# Designing a minibinder against an Acinetobacter N-acetyltransferase

A tyrosine on a target helix is the landmark of this site, which also takes in a strand, a glycine-rich loop and several arginines. The target is an N-acetyltransferase from Acinetobacter, possibly a single domain, and the binder is a 67-residue miniprotein with three helices. All structures and outcomes here are computational predictions, not experimental measurements.

Target sequence: MKEKSMEVQHYENDQRGAFIIPENGERLGELTYVWQGEDKFAIDHTWVSPAARGRGVARELLDAAVAYAREKQVKIIPVCSYVATMFQREKSFADVAV

Starting binder: RTLSPEELAEFRDFIRDFLRRYRRNRRRGGSADAESFLNEFFLVAEDFGFSDEEAIAFLRAYFDENQ

Structure prediction before any mutation:
């Protein structure tokens, strides 16, 4: 079964990481984080290209970061305002919200 | 799209809270600048169903009301 979805790329070193959605050699959006010890990471940047707005790119990036936090059994510090607002508006994120 | 009075009030409350968070983050040595603020503001506005142009119009109206 084939489903269309945006490709989310994930890059990380021992201190920070990023989720990126590319299209045709361009970045449609990016979300970056910094580890705060081993038990949580701070999302400090969420950006979507103006041309890509309205396509759900920011939500796809957030969902990927949340899935990662759940897999690692860690928490997310919502430093950037977008993530902080989404955590306030949607209780479904409560399991990972600091 | 057309918002109810209740939806408009919710978005106005969001603008107030978003601006408070932005100001607080700057005072605490955060790296937020105007470009980062607007980028994040537009992403939240999209969740409410607003285009960038509509979101800017609301932001301007908010500042005009709160002079």
């Amino acid at each position: 079964m084939k489903e269309k979805s945006m490709e989310v790329q994930h890059y990380e070193n021992d201190q920070r990481g990023a989720f990126i959605i590319p299209e045709n050699g361009e970045r449609l959006g990016e979300l970056t984080y910094v580890w705060q010890g081993e038990d949580k990471f701070a999302i400090d940047h969420t950006w979507v290209s103006p041309a890509a707005r309205g396509r759900g790119v920011a939500r796809e990036l957030l969902d990927a970061a949340v899935a990662y936090a759940r897999e690692k059994q860690v928490k997310i510090i919502p430093v950037c305002s977008y993530v902080a607002t989404m955590f306030q508006r949607e209780k479904s994120f409560a399991d990972v919200a600091v | 799209r057309t918002l109810s009075p209740e939806e408009l009030a919710e978005f106005r409350d969001f603008i107030r809270d978003f601006l408070r968070r932005y100001r607080r983050n700057r005072r605490r040595g955060g790296s937020a600048d105007a470009e980062s603020f607007l980028n994040e503001f537009f992403l939240v506005a999209e969740d409410f169903g607003f285009s960038d142009e509509e979101a800017i119009a609301f932001l301007r109206a908010y500042f005009d009301e709160n002079q």

Each design makes replacements in the template, meaning the best binder so far.

## 1. F14V/E40R/L43V

F14V/E40R/L43V ranks far worse than the starting binder. In the template, binder Glu40 lies against target Cys80 and hydrogen-bonds to the Ser81 backbone. Binder Leu43 nestles among target Thr46, Val48, Ala58 and Tyr82, while binder Phe14 grazes target Thr85.

The variant cannot be placed reliably and is dropped. Reversing a charge and shrinking two hydrophobic side chains could each contribute.

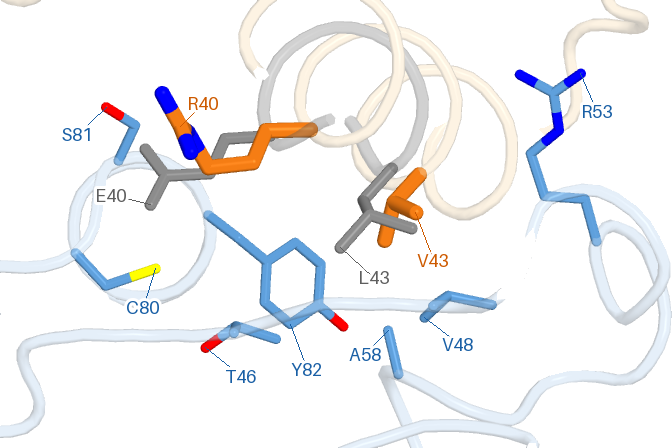
L43V and E40R near target Val48, Cys80, Ser81 and Tyr82, with old side chains gray, new ones orange and target residues blue. In every panel, a dashed line is a polar contact in that particular model; only those that persist from model to model count as bonds in the text.

## 2. S36R/L43N/D47E

The calculation favors S36R/L43N/D47E, which becomes the template. All three lie on binder helix 2. Arg36 reaches the backbone of target Asp44, where serine had no lasting contact, and Asn43 keeps most of leucine's neighbors.

Binder Glu47 trades aspartate's salt bridge with target Arg89 for one with Arg59 and hydrogen-bonds to target Tyr82, plausibly thanks to its extra methylene. Binder Glu46 also gains hydrogen bonds to the target backbone at Arg55 and Gly56. No single replacement can take the credit.

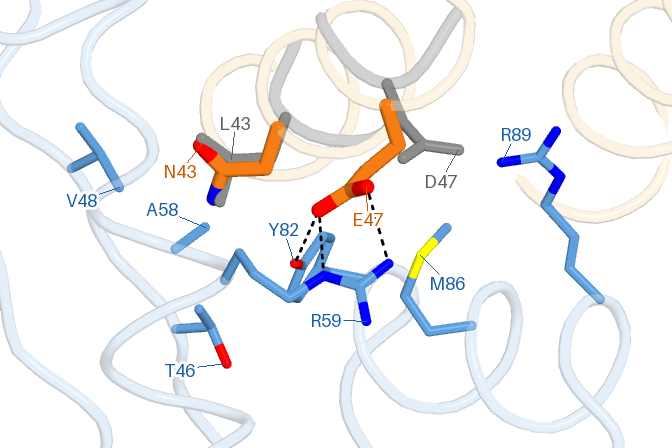
L43N and D47E with target Val48, Arg59, Tyr82 and Arg89.

## 3. F14Y/F37L/F42Y/F58H

F14Y/F37L/F42Y/F58H outperforms the template in silico, and all four are carried forward. On binder helix 1, Phe14 rested on target Thr85, whereas Tyr14 lies against target Ser81 and hydrogen-bonds to it. Binder Tyr42 leans on target Arg53 as phenylalanine did, and binder positions 37 and 58 make no persistent contact.

The hydroxyl of Tyr14 is a tempting explanation, but it is not tested alone, and binder Glu7 also gains a salt bridge to target Arg89.

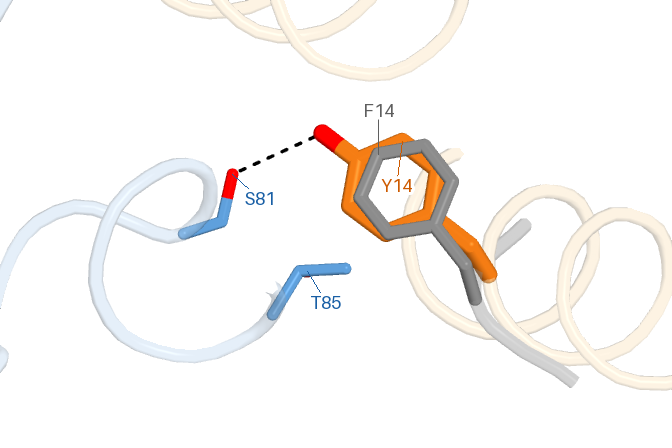
F14Y beside target Ser81 and Thr85.

## 4. E10S/Y14R/E46L/F48V

With E10S/Y14R/E46L/F48V, predicted binding is far weaker, and the template stays. No dependable complex emerges, so only the old contacts offer clues. Binder Glu10 and Phe48 both engage target Arg89, Tyr14 bonds to target Ser81, and Glu46 bonds to the target backbone from Gly54 to Gly56. Backbone amides in such a loop suit a carboxylate, and a leucine side chain cannot accept their hydrogen bonds.

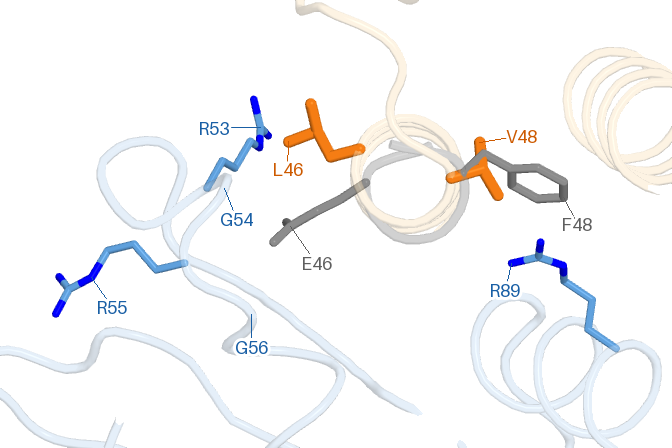
E46L and F48V laid onto the template's pose, near target Gly54, Arg55, Gly56 and Arg89.

## 5. E7G/E10D/Y14L

E7G/E10D/Y14L is far inferior by the score and is dropped. Binder Asp10 preserves its salt bridge to target Arg89, but Gly7 loses the other one from helix 1. Binder Leu14 gives up target Ser81 for Thr85, and the backbone of binder Glu47 loses a hydrogen bond to target Arg89. Fewer polar contacts, along with glycine's poor helix propensity, may account for the fall.

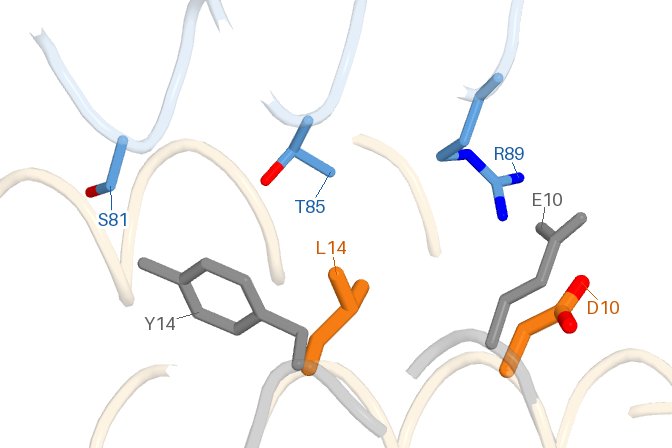
Y14L and E10D with target Ser81, Thr85 and Arg89.

## 6. N25L/G30D/S31D

N25L/G30D/S31D ranks better and becomes the template. These binder positions, around the turn between helices 1 and 2, have no stable target contact before or after, so contacts do not explain the gain. Aspartates near the start of a helix can stabilize it, which is one possibility.

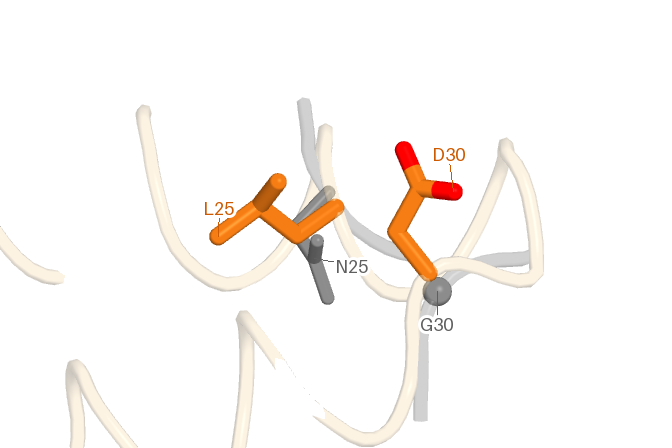
N25L and G30D, with no target residue close enough to draw.

## 7. R28A/A32V/E53R

The calculation is essentially indifferent to R28A/A32V/E53R, so the template stands. The replacements fall one on each binder helix, and none holds a target contact in either form. Binder Asn43 picks up a hydrogen bond to target Arg53, with no evident net benefit.

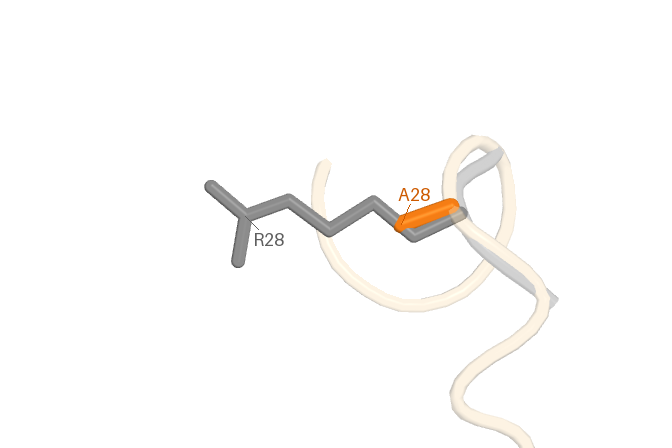
R28A, with no target residue in drawing range.

## 8. T2I/D64A

T2I/D64A ranks about level with the template and is not kept. Both positions lie near the binder's ends, where neither the polar originals nor their nonpolar substitutes steadily engage the target.

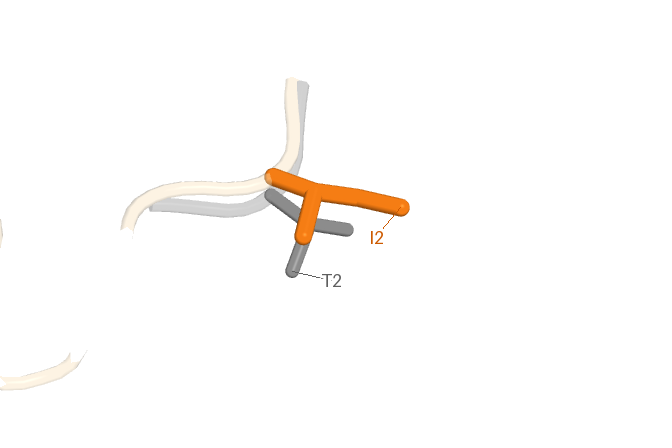
T2I, with no target residue near enough to show.

## 9. R21H/Y42I

R21H/Y42I underperforms badly in silico and is discarded. Binder Arg21 only brushed target Ser81, and histidine makes no lasting contact. Binder Ile42 still meets target Arg53, but binder Glu46 loses its bond to the target Gly56 backbone.

An aromatic ring may support the arginine and its loop better than a branched aliphatic group does, although binder His21 could share the blame.

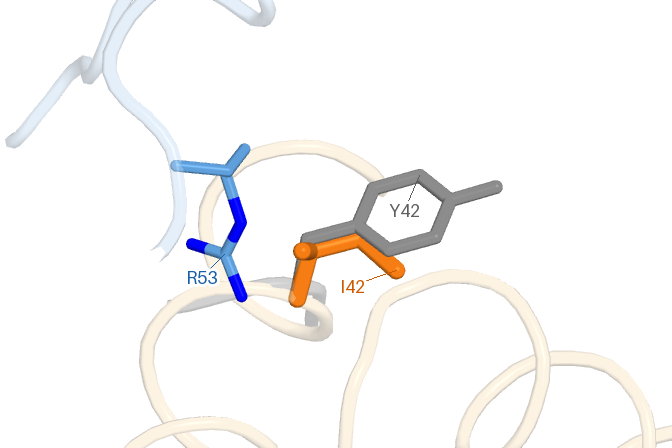
Y42I beside target Arg53.

## 10. R36Q/Y42L/D52L

R36Q/Y42L/D52L is disfavored by the calculation, leaving the template unchanged. Binder Gln36 keeps the contact that Arg36 now makes with target His45 and adds a bond to the target Thr46 backbone. Binder Leu42 stays on target Arg53, but Leu52, on helix 3, loses aspartate's salt bridge to that residue.

Contacts also shift at binder Tyr14, Glu40, Asn43 and Glu47. Removing both the ring and the charge beside target Arg53 may outweigh the new bonds.

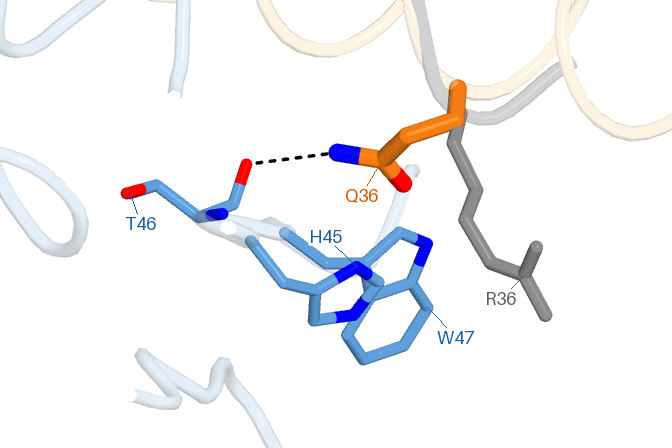
R36Q with target His45, Thr46 and Trp47.

## 11. L19V/F50L

L19V/F50L is superior by the score and becomes the template. Neither binder position, on helix 1 and in the loop before helix 3, has a steady target partner. Binder Asp52 stops nestling against target Arg53 but keeps the salt bridge. The contacts leave this gain unexplained, though the binder's own packing may have changed.

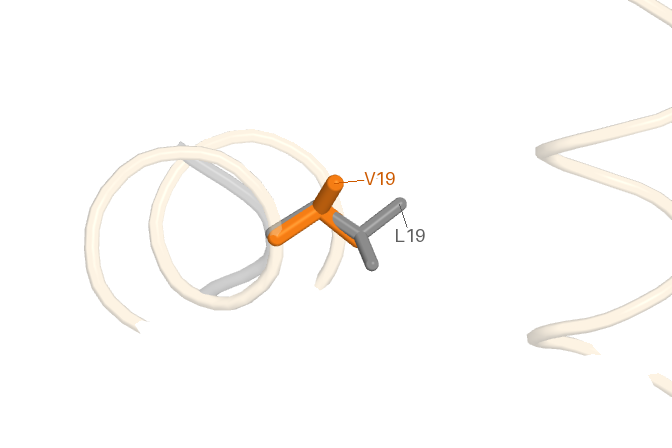
L19V, with no target residue close enough to appear.

## 12. E10K/N39Q/E40M/E47L

Predicted binding is much weaker for E10K/N39Q/E40M/E47L, which is set aside. Its placement on the target is uncertain. In the template, the three binder glutamates engage target Arg89, Ser81 and Arg59, respectively, while binder Asn39 lies on target Trp47 and bonds to the Val48 backbone. Removing three acids and adding a lysine probably suits this arginine-rich surface poorly.

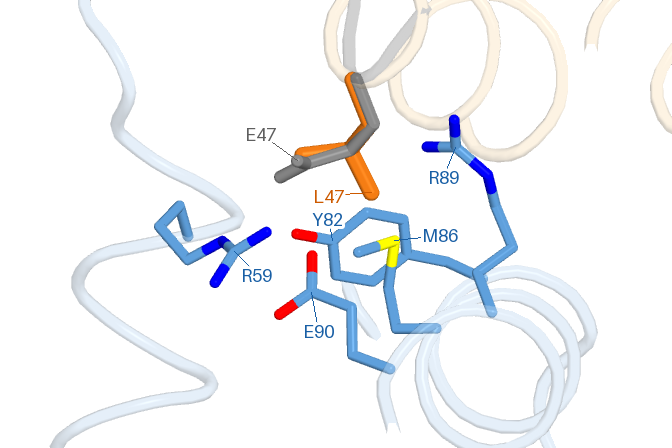
E47L superimposed on the template's pose, with target Arg59, Tyr82, Met86 and Arg89.

## 13. R36Q/E47L/D52V

R36Q/E47L/D52V ranks far worse and is not adopted. Binder Gln36 again bonds to the target Thr46 backbone. Binder Leu47 fits against target Tyr82, Thr85 and Met86, but forfeits the Arg59 salt bridge and Tyr82 hydrogen bond. Binder Val52 scarcely reaches target Arg53, and Glu46 loses its bond to target Arg55. Hydrophobic contact apparently fails to make up for the missing salt bridges.

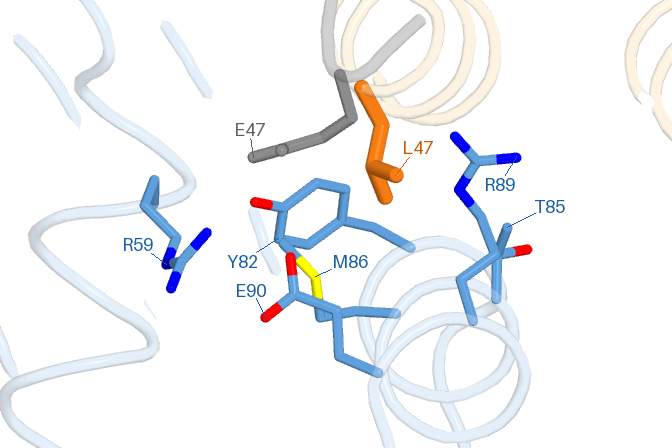
E47L among target Arg59, Tyr82, Thr85 and Met86.

## 14. E7D/E46V/F48R/D52S

The calculation strongly disfavors E7D/E46V/F48R/D52S, so the template is retained. There is no trustworthy model of this complex. Binder Glu7 is by now only a marginal contact, but Glu46 holds the target's glycine-rich loop and Asp52 pairs with target Arg53. Losing those interactions could hurt, as could placing binder Arg48 where phenylalanine met target Arg89.

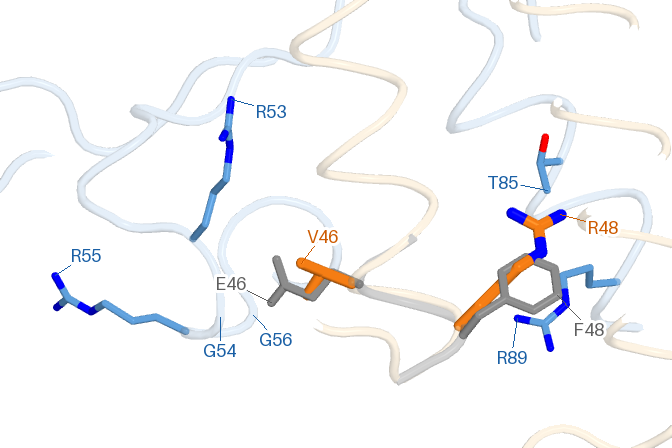
E46V and F48R laid onto the template's pose, near target Arg53, Gly54, Gly56 and Arg89.

## 15. E40T/V44I/D52W

E40T/V44I/D52W underperforms by a wide margin in silico and is dropped. Binder Thr40 touches target Ser81 and Tyr82 without glutamate's hydrogen bonds, and binder Ile44 adds target Met86 to valine's contacts with Tyr82 and Thr85. Binder Trp52 lies on target Arg53 but cannot form a salt bridge.

Binder Tyr14 also slips from target Ser81 to Thr85, and Asn43 loses a bond to the target Thr46 backbone. Again, packing seems a poor exchange for polar contacts.

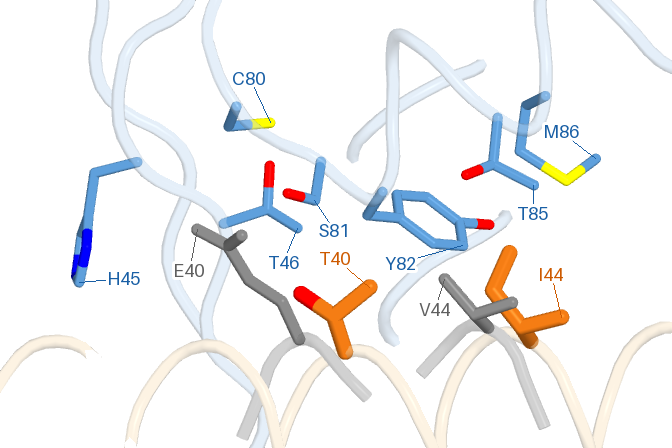
E40T and V44I with target Ser81, Tyr82, Thr85 and Met86.

## 16. Y14R/E40H

Y14R/E40H is far inferior by the score and is not carried forward. No reliable pose is found. Both original binder residues hydrogen-bond to target Ser81, suggesting that this patch matters, though their contributions cannot be separated.

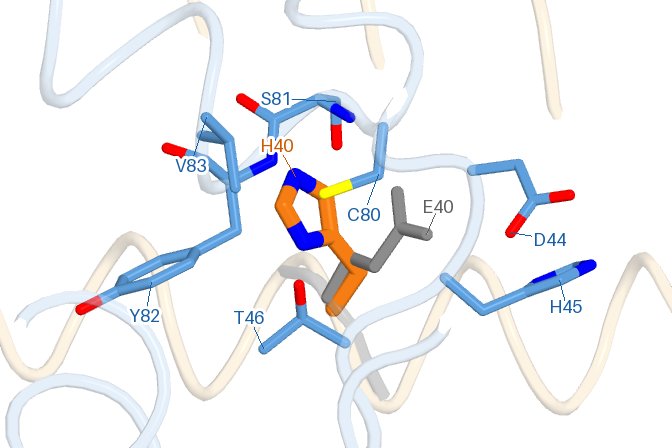
E40H placed on the template's pose, near target Cys80, Ser81 and Tyr82.

## The resulting binder and the target's preferences

Design 11 is the best overall and ranks far better than the start. It combines S36R/L43N/D47E, F14Y/F37L/F42Y/F58H, N25L/G30D/S31D and L19V/F50L.

Final binder: RTLSPEELAEFRDYIRDFVRRYRRLRRRGDDADAERLLNEFYNVAEEFGLSDEEAIAHLRAYFDENQ

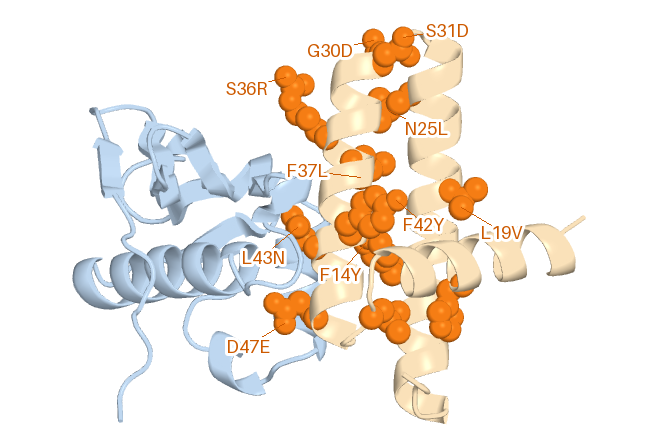
The final complex, with the target pale blue, the binder pale orange and side chains that differ from the start as orange spheres.

The predictions favor an acidic binding face centered on helix 2. Binder Glu40 bonds to target Ser81, Glu46 to the target's glycine-rich loop, and Glu47 to target Arg59 and Tyr82, despite the like charge of target Glu90 nearby. From the other helices, binder Glu10 and Asp52 pair with target Arg89 and Arg53.

Around these acids, the favored designs place aromatic rings: binder Tyr14, Tyr42 and Phe48 meet target Ser81, Arg53 and Arg89, respectively. The small amides of binder Asn39 and Asn43 bond to the target strand's backbone, Arg36 rests on target His45, and the compact Val44 covers target Tyr82 and Thr85.

The calculation disfavors designs that swap the interface acids for neutral or positive residues, or those rings for aliphatic or basic ones. Because every replacement is tested alongside others, these preferences remain inferences about individual positions.